# Design review: a minibinder against a Chloroflexota NUDIX hydrolase

Target, a NUDIX hydrolase from Chloroflexota: MSQPSRPFQTLSSRIVWACPWYRVRQDTILTPDGRSGEYNVVEKADAVWIVPVTPEGEIVMVYQYRYTIDTWCWEVPAGSLEAGQTLEEAARLELWQEVGGVAAQLEYVGRFYLANGICNEVGHIFLATGVVLGEPRHEPAEVMSVHRHPATKALDMARSGQISDGPSALALLLCAERLATLQPEQAVRPGGF

Starting minibinder, 63 residues: MFPSEESKRRMREAVEKYNNDRLYGPLFDALDAYEKAKNEKVKEAYGAFAKILYEEKLERMAR

Folding the sequences together gives this model.
């Protein structure tokens, strides 16, 4: 199967803004019909989102204040890759930092673009099972609390729009089939109930 | 940070509940995470987790 040709030509590029977390590249481009134009690209490191599941079948989430939108969001643990990290290493570090968690198993679920018309950031989703919570190691700018929800409730929150963080909702929904087949660890009930 | 006694207690409680019959998968994953971790505190956490998994594995084999 042939690859589509690239419809734009980049004539020049420059960084017009930079900070520790992202930069903005401004490209002068040639459109497919030969006209010149501009495209601004927010450049960010890849990031990981982790759906953590306890042995009891609970999904671990954070309730986090987001300065950029001045609101509180339900989210799964997430963070940007640091230089030299693999995706798995980043996922385990972020899980540990945000919820103090270790995972018995870590499975790659998929990837997505956060804002593909503006930003080149790629998000990567992991399912972490057998998660044991510990004491979180939040950075000073991270304002969040750690919560456990039954998996059915967390999925209902994603389906009903209660999870306004798109990547978190997507991560939960992409794990839905796998979560439906997991059995919570629990004691056998006497008498069949 | 070095895993606290409370963190290790939580690990042991969780591991006792794991559905894996002989814990081979979780133990190998924890050891791999331990070997590959670059952050010292994450490495210590997975080292403790692997030790607790190994202890539970031995206990289940003795049943």

The site on the target comprised a helix bearing E88, E89, R92, L93 and W96, strand segments running from G101 to Q105 and around V132, and nearby loops, including R137 and the C-terminal tail. The binder approached it with three helices. All structures and binding effects described here were computed, not measured.

Each candidate was made from the baseline, the best design so far, and compared with it.

## 1. N19Y and F49Y

With N19Y and F49Y in place, predicted engagement of the target was far worse than for the starting design. No reliable pose emerged. Binder F49 had rested against target V102, A103, A104 and V132, while N19 only grazed target E185. A hydroxyl may suit that nonpolar patch poorly, but neither mutation was tested alone.

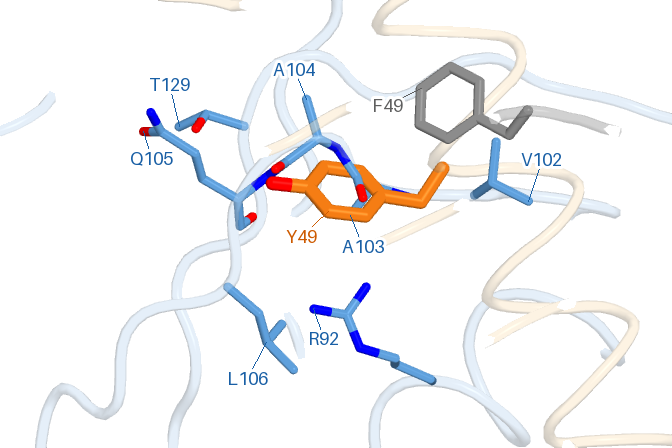
F49Y overlaid on the baseline pose near target V102, A103 and A104, with the old side chain gray, the new one orange and target residues blue. Only one of the repeated predictions is pictured each time, with dashes for its possible hydrogen bonds; some don't hold up in repeat predictions, and the text doesn't count them.

## 2. N19F and F49G

The N19F/F49G variant, also built from the starting design, was predicted to be a far weaker binder. It could not be placed with confidence. Glycine removed the ring that covered the target strands and probably destabilized binder helix 3, although N19F may have contributed.

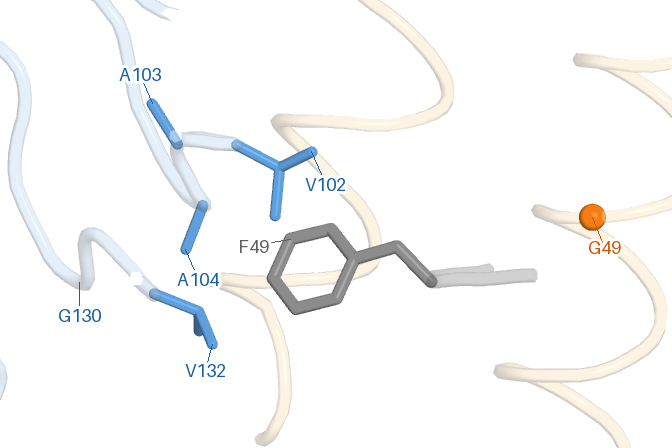
F49G overlaid on the baseline pose near target V102, A104 and V132.

## 3. Y24I and K41E

When Y24I and K41E were introduced, predicted binding improved greatly, and both were carried forward. Binder K41, in helix 3, had simply leaned on target W96. E41 kept that contact, hydrogen-bonded to W96 and formed a salt bridge with target R137, while binder A45 also gained contact with W96. Position 24 made no lasting contact before or after, so a better charge match at 41 is the likelier explanation.

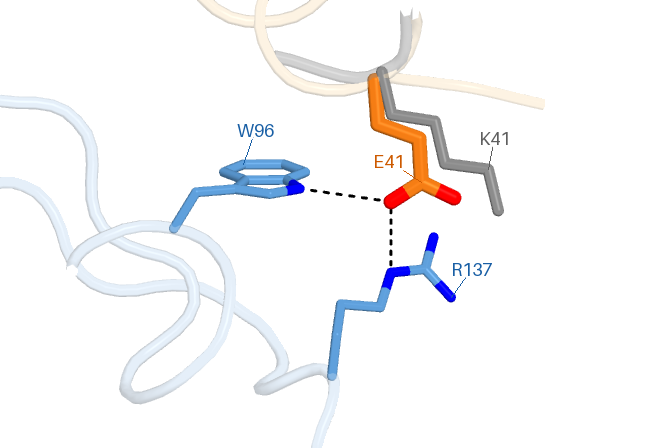
K41E beside target W96 and R137.

## 4. E41K and Y46L

The prediction was that E41K with Y46L weakened binding severely. No dependable pose was found. The lysine reversed the charge facing target R137. Leucine replaced a helix 3 tyrosine that had lain against target R92 and V102 and hydrogen-bonded to R92 and the A103 backbone, bonds a leucine side chain cannot make. Either loss could have mattered.

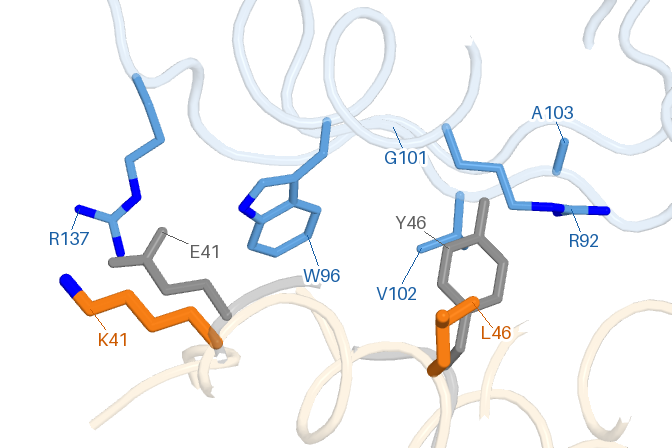
Y46L and E41K overlaid on the baseline pose near target R92, W96, V102 and R137.

## 5. D29N

Applied to the baseline, D29N favored predicted binding and was kept. In binder helix 2, D29 had only brushed target R92, A104 and Q105. N29 hydrogen-bonded to the A104 backbone, and binder F49 picked up contact with target A103. Unlike a carboxylate, an amide can donate a hydrogen bond, which plausibly suited the exposed strand backbone.

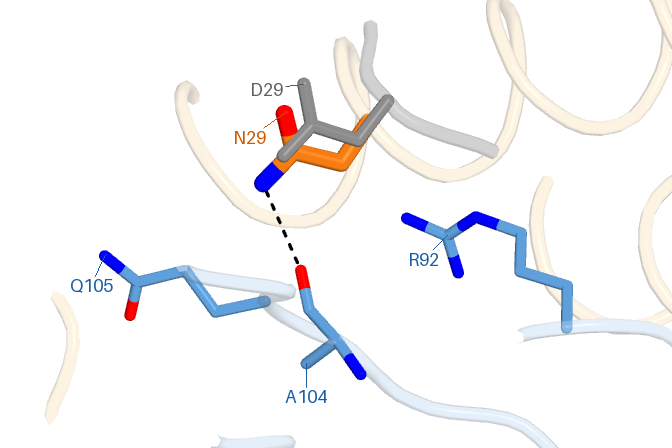
D29N beside target R92, A104 and Q105.

## 6. D21L and V42A

With D21L and V42A in place, modelled engagement was far worse than for the baseline. Binder V42, in helix 3, had spanned target L93 and W96, whereas alanine reached only W96. Binder E41 lost its hydrogen bond to W96, and F49 its contact with target A103. Position 21 had no persistent contact in either form, which points toward lost packing at 42.

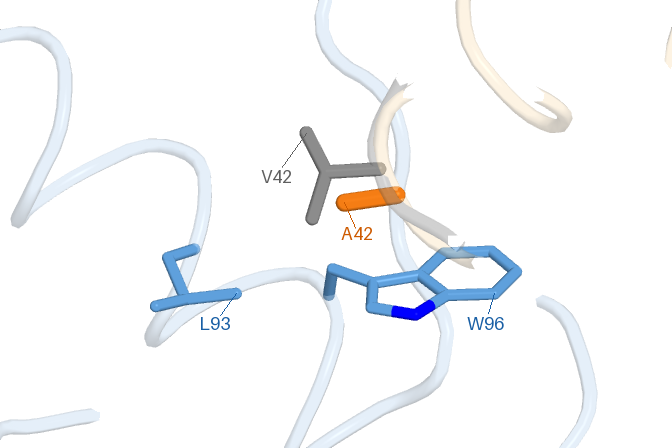
V42A beside target L93 and W96.

## 7. M11P

Built from the baseline, the M11P variant was computed to be a far weaker binder. Binder M11 had lain against target V102. Proline met V132 instead, in a shifted pose that brought binder M1 onto target W96. Proline is shorter and lacks a backbone NH, so it probably distorted helix 1 as well as losing reach.

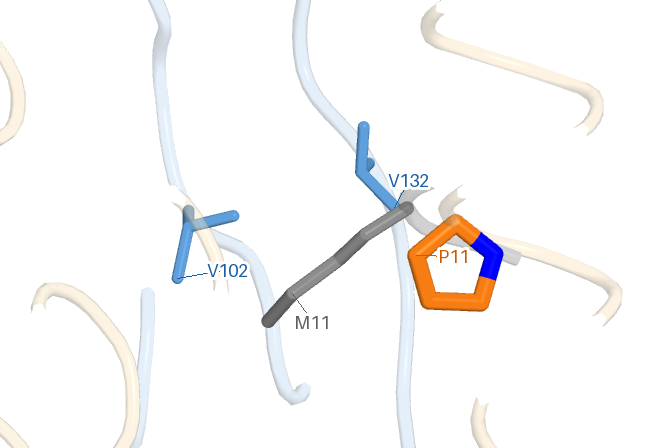
M11P beside target V102 and V132.

## 8. R60Q

When R60Q was introduced, predicted binding declined sharply. Binder R60, late in helix 3, had rested on P190 in the target's tail. Glutamine held no stable contact, and binder F49 lost target A103. The length or charge of arginine may have mattered, though these modest contact changes do not fully explain so large a drop.

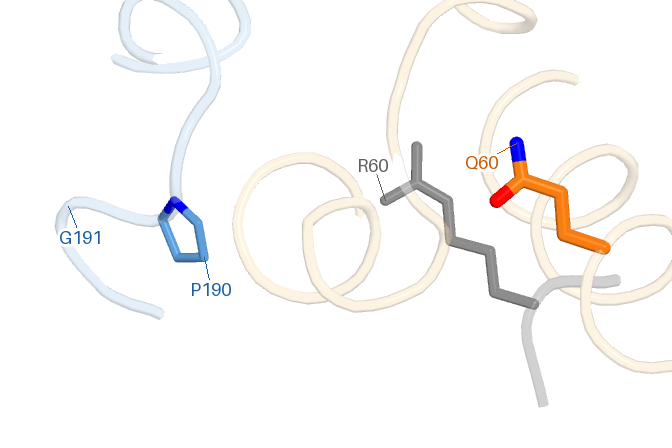
R60Q beside target P190 and G191.

## 9. N19W and Y46S

N19W with Y46S was expected to weaken binding greatly. The variant had no trustworthy pose. Serine retains a hydroxyl but is probably too short to reproduce the bonds from binder Y46 to target R92 and A103. Tryptophan at binder loop position 19 may also have crowded the target's tail.

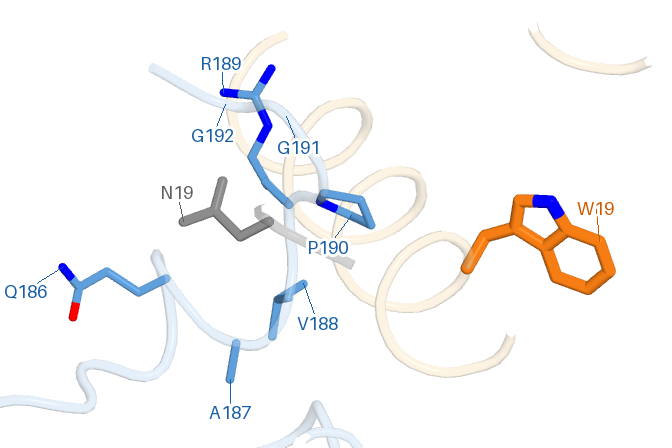
N19W overlaid on the baseline pose near target Q186 to G192.

## 10. L23P and P26A

Applied to the baseline, L23P and P26A strongly disfavored predicted binding. Binder P26 had sat against target A104, which alanine only skimmed. The pose moved, and binder F2, M11 and Y18 lost target R137, V102 and P55, respectively. Position 23 had no regular target contact, but proline there may have distorted helix 2.

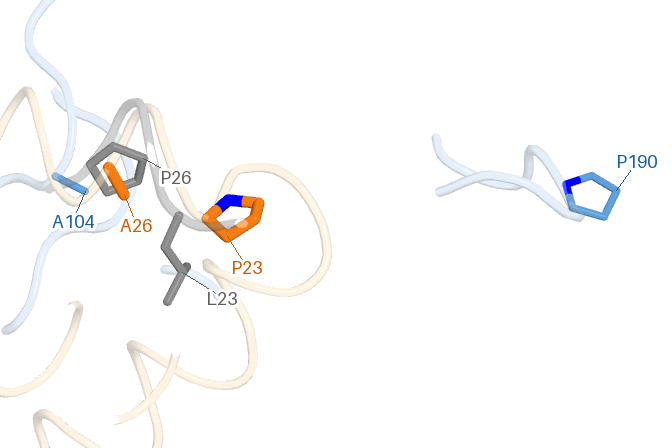
P26A and L23P with target A104 and P190.

## 11. S7L and P26V

With S7L and P26V in place, the target was predicted to be engaged better, and both joined the baseline. In helix 1, binder S7 had scarcely reached target G134. Leucine contacted W96, V132 and G134, plausibly covering nonpolar surface that serine left open. V26 kept the contact with target A104.

The pose also shifted. Binder Y18 and N20 met target E185 and F193, and binder R22 hydrogen-bonded to target Q105. In exchange, binder A14 and Y18 left target V132 and P55, and binder K17 lost its salt bridge with target E56. Neither mutation can take sole credit.

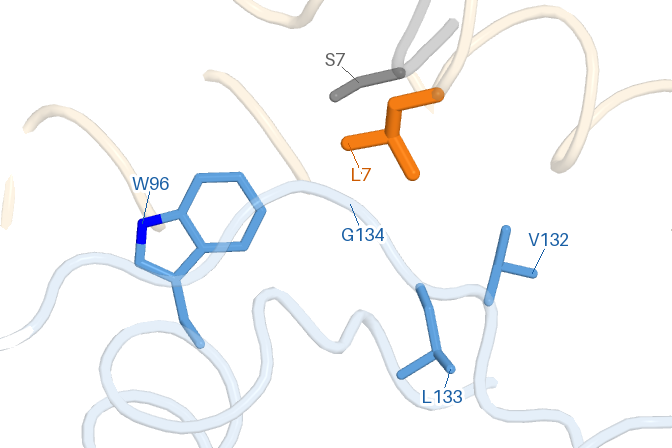
S7L beside target W96, V132, L133 and G134.

## 12. V26M and K38Y

The V26M/K38Y variant, built from this new baseline, was the weaker binder in the prediction. Binder loop residue K38 had hydrogen-bonded to the target G84 backbone and formed a salt bridge with E89, while tyrosine merely grazed E89. M26 still met target A104. Losing the lysine probably outweighed new contacts from binder K17 and F49 to target E56 and V132.

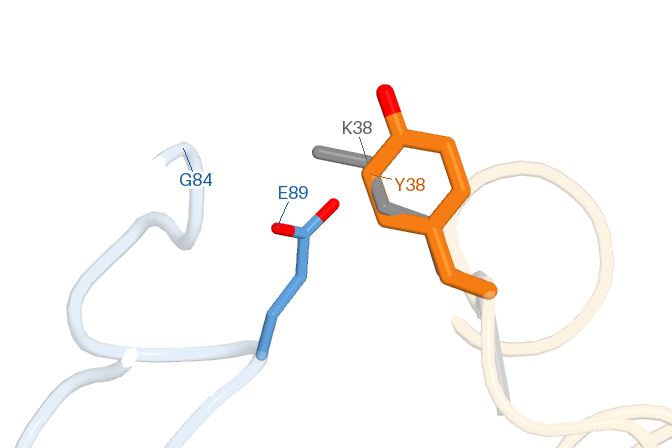
K38Y beside target G84 and E89.

## 13. A14I and N20E

When A14I and N20E were introduced, computed binding held about steady, and neither was kept. In binder helix 1, I14 settled against target P55, which alanine had only brushed. However, E20 gave up the asparagine's contact with target F193, and binder I24, K57 and M61 lost that ring too. The gain and losses may have offset each other.

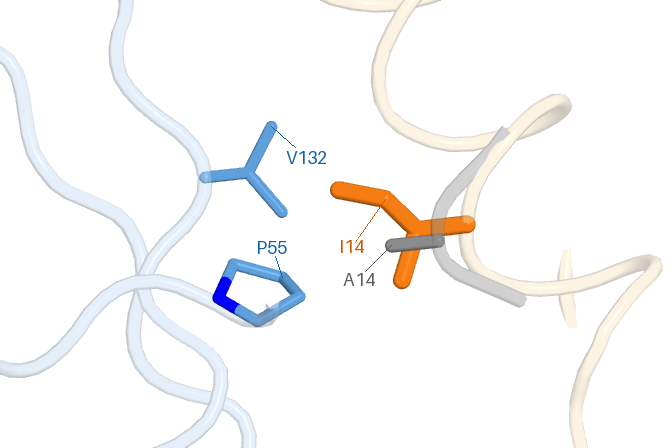
A14I beside target P55 and V132.

## 14. V26I and E41K

The prediction was that V26I with E41K weakened binding. Binder I26 retained contact with target A104. K41 still lay against target W96 but lacked both the hydrogen bond to it and the salt bridge to R137. Together with candidate 3, this suggested a preference for an acid at 41, although that position was never changed alone.

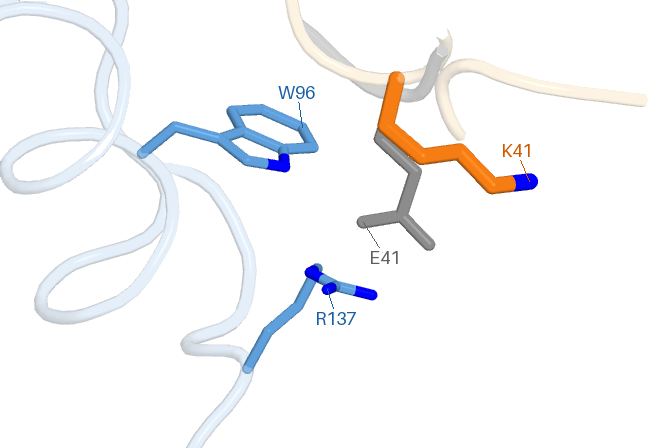
E41K beside target W96 and R137.

## 15. M11Q and R22H

Applied to the baseline, M11Q and R22H were roughly neutral for predicted binding and were not kept. Binder Q11 met target V132 instead of V102, and binder A14 gained target P55. H22 lost the arginine's hydrogen bond to target Q105 and salt bridge with E185. Those bonds were apparently either dispensable or compensated for.

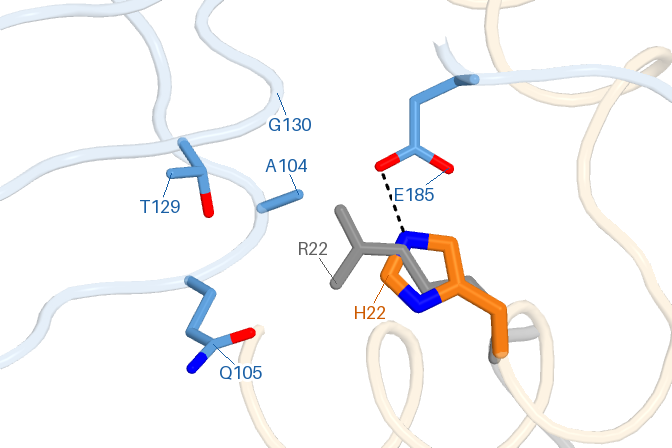
R22H near target Q105, T129 and E185.

## 16. R22T and V42Y

With R22T and V42Y in place, modelled engagement was worse. Binder T22 lost the bonds to target Q105 and E185. Y42 touched target R92 as well as L93 and W96, but binder E41 lost its hydrogen bond to W96, and binder N20 and I24 left target F193. The larger ring may have disturbed its neighbors, though T22 could share the blame.

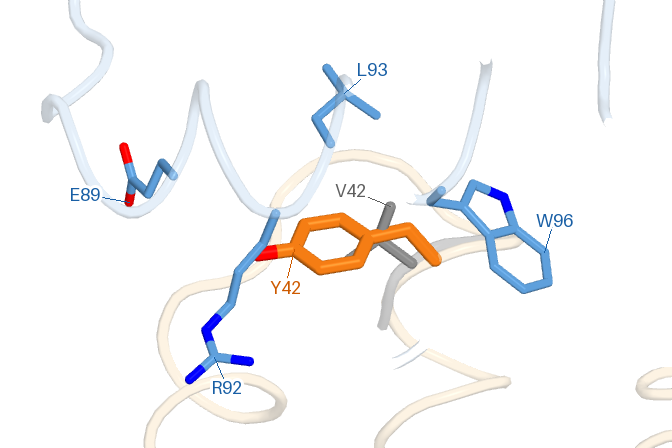
V42Y beside target E89, R92, L93 and W96.

## 17. K17R and R22P

Built from the baseline, the K17R/R22P variant was predicted to bind far more weakly. No credible pose resulted. Binder K17 had lain along target E185 and Q186, and arginine preserved its charge. Since candidate 15 tolerated losing the R22 bonds, disruption of helix 2 by proline is the more plausible cause.

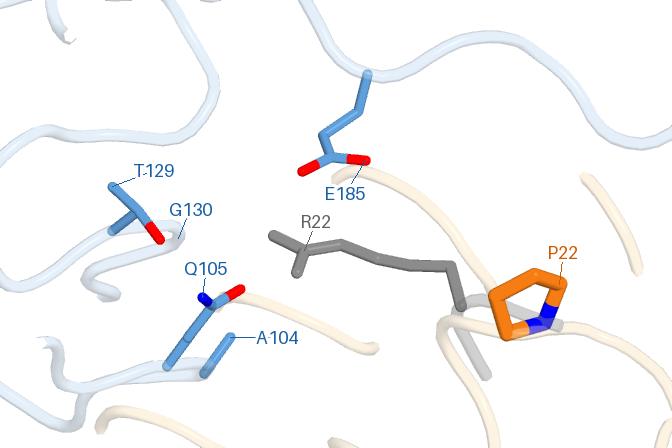
R22P overlaid on the baseline pose near target Q105 and E185.

## 18. Y46L and R60E

When Y46L and R60E were introduced, predicted binding declined steeply. Binder L46 lost the tyrosine's hydrogen bonds and hardly reached target R92, V102 and A103. E60 gave up the arginine's contacts with target V188 and F193. The pose moved, and binder M11, Y18 and N20 lost target V102, E185 and F193. Both mutations probably contributed.

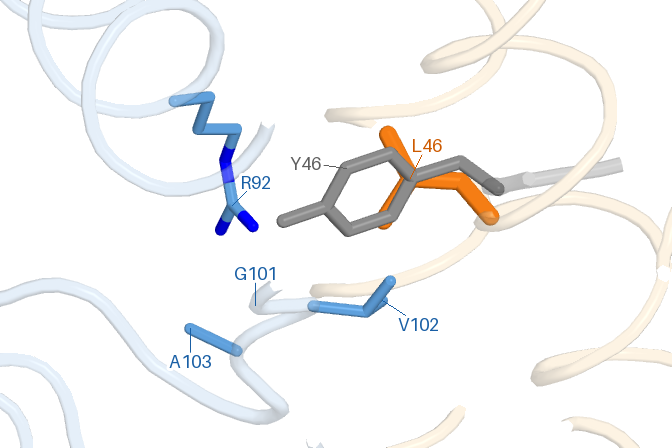
Y46L beside target R92, G101, V102 and A103.

## The best design

Candidate 11 was the best overall. It carried S7L, Y24I, P26V, D29N and K41E, had a confidently modelled interface and was predicted to bind far better than the starting design.

Final sequence: MFPSEELKRRMREAVEKYNNDRLIGVLFNALDAYEKAKNEEVKEAYGAFAKILYEEKLERMAR

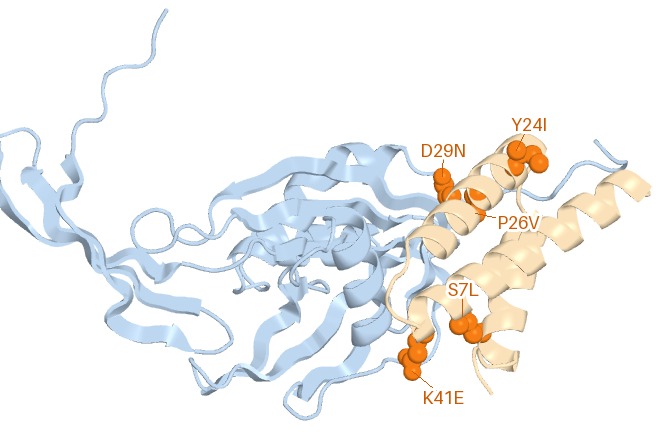
The final complex, with the target pale blue, the binder pale orange and side chains that differ from the start as orange spheres.

## What this target wants from a binder

The predictions favored an interface centered on binder helix 3: tyrosine at 46 for target R92 and the A103 backbone, phenylalanine at 49 for V102 and A104, a compact valine at 42 for L93 and W96, and glutamate at 41 for W96 and R137. These preferences were inferred from paired mutations.

Single mutations supported asparagine at binder position 29, facing the target A104 backbone, and arginine at 60, facing the tail. Less directly, the predictions favored leucine at 7 with valine at 26, and lysine at 38 near target E89.

They argued against new prolines in the binder's helices, lysine opposite target R137, shrinking or enlarging V42, and replacing Y46 or F49. Aromatic residues at binder position 19 remained unresolved, since each came with a mutation at 46 or 49.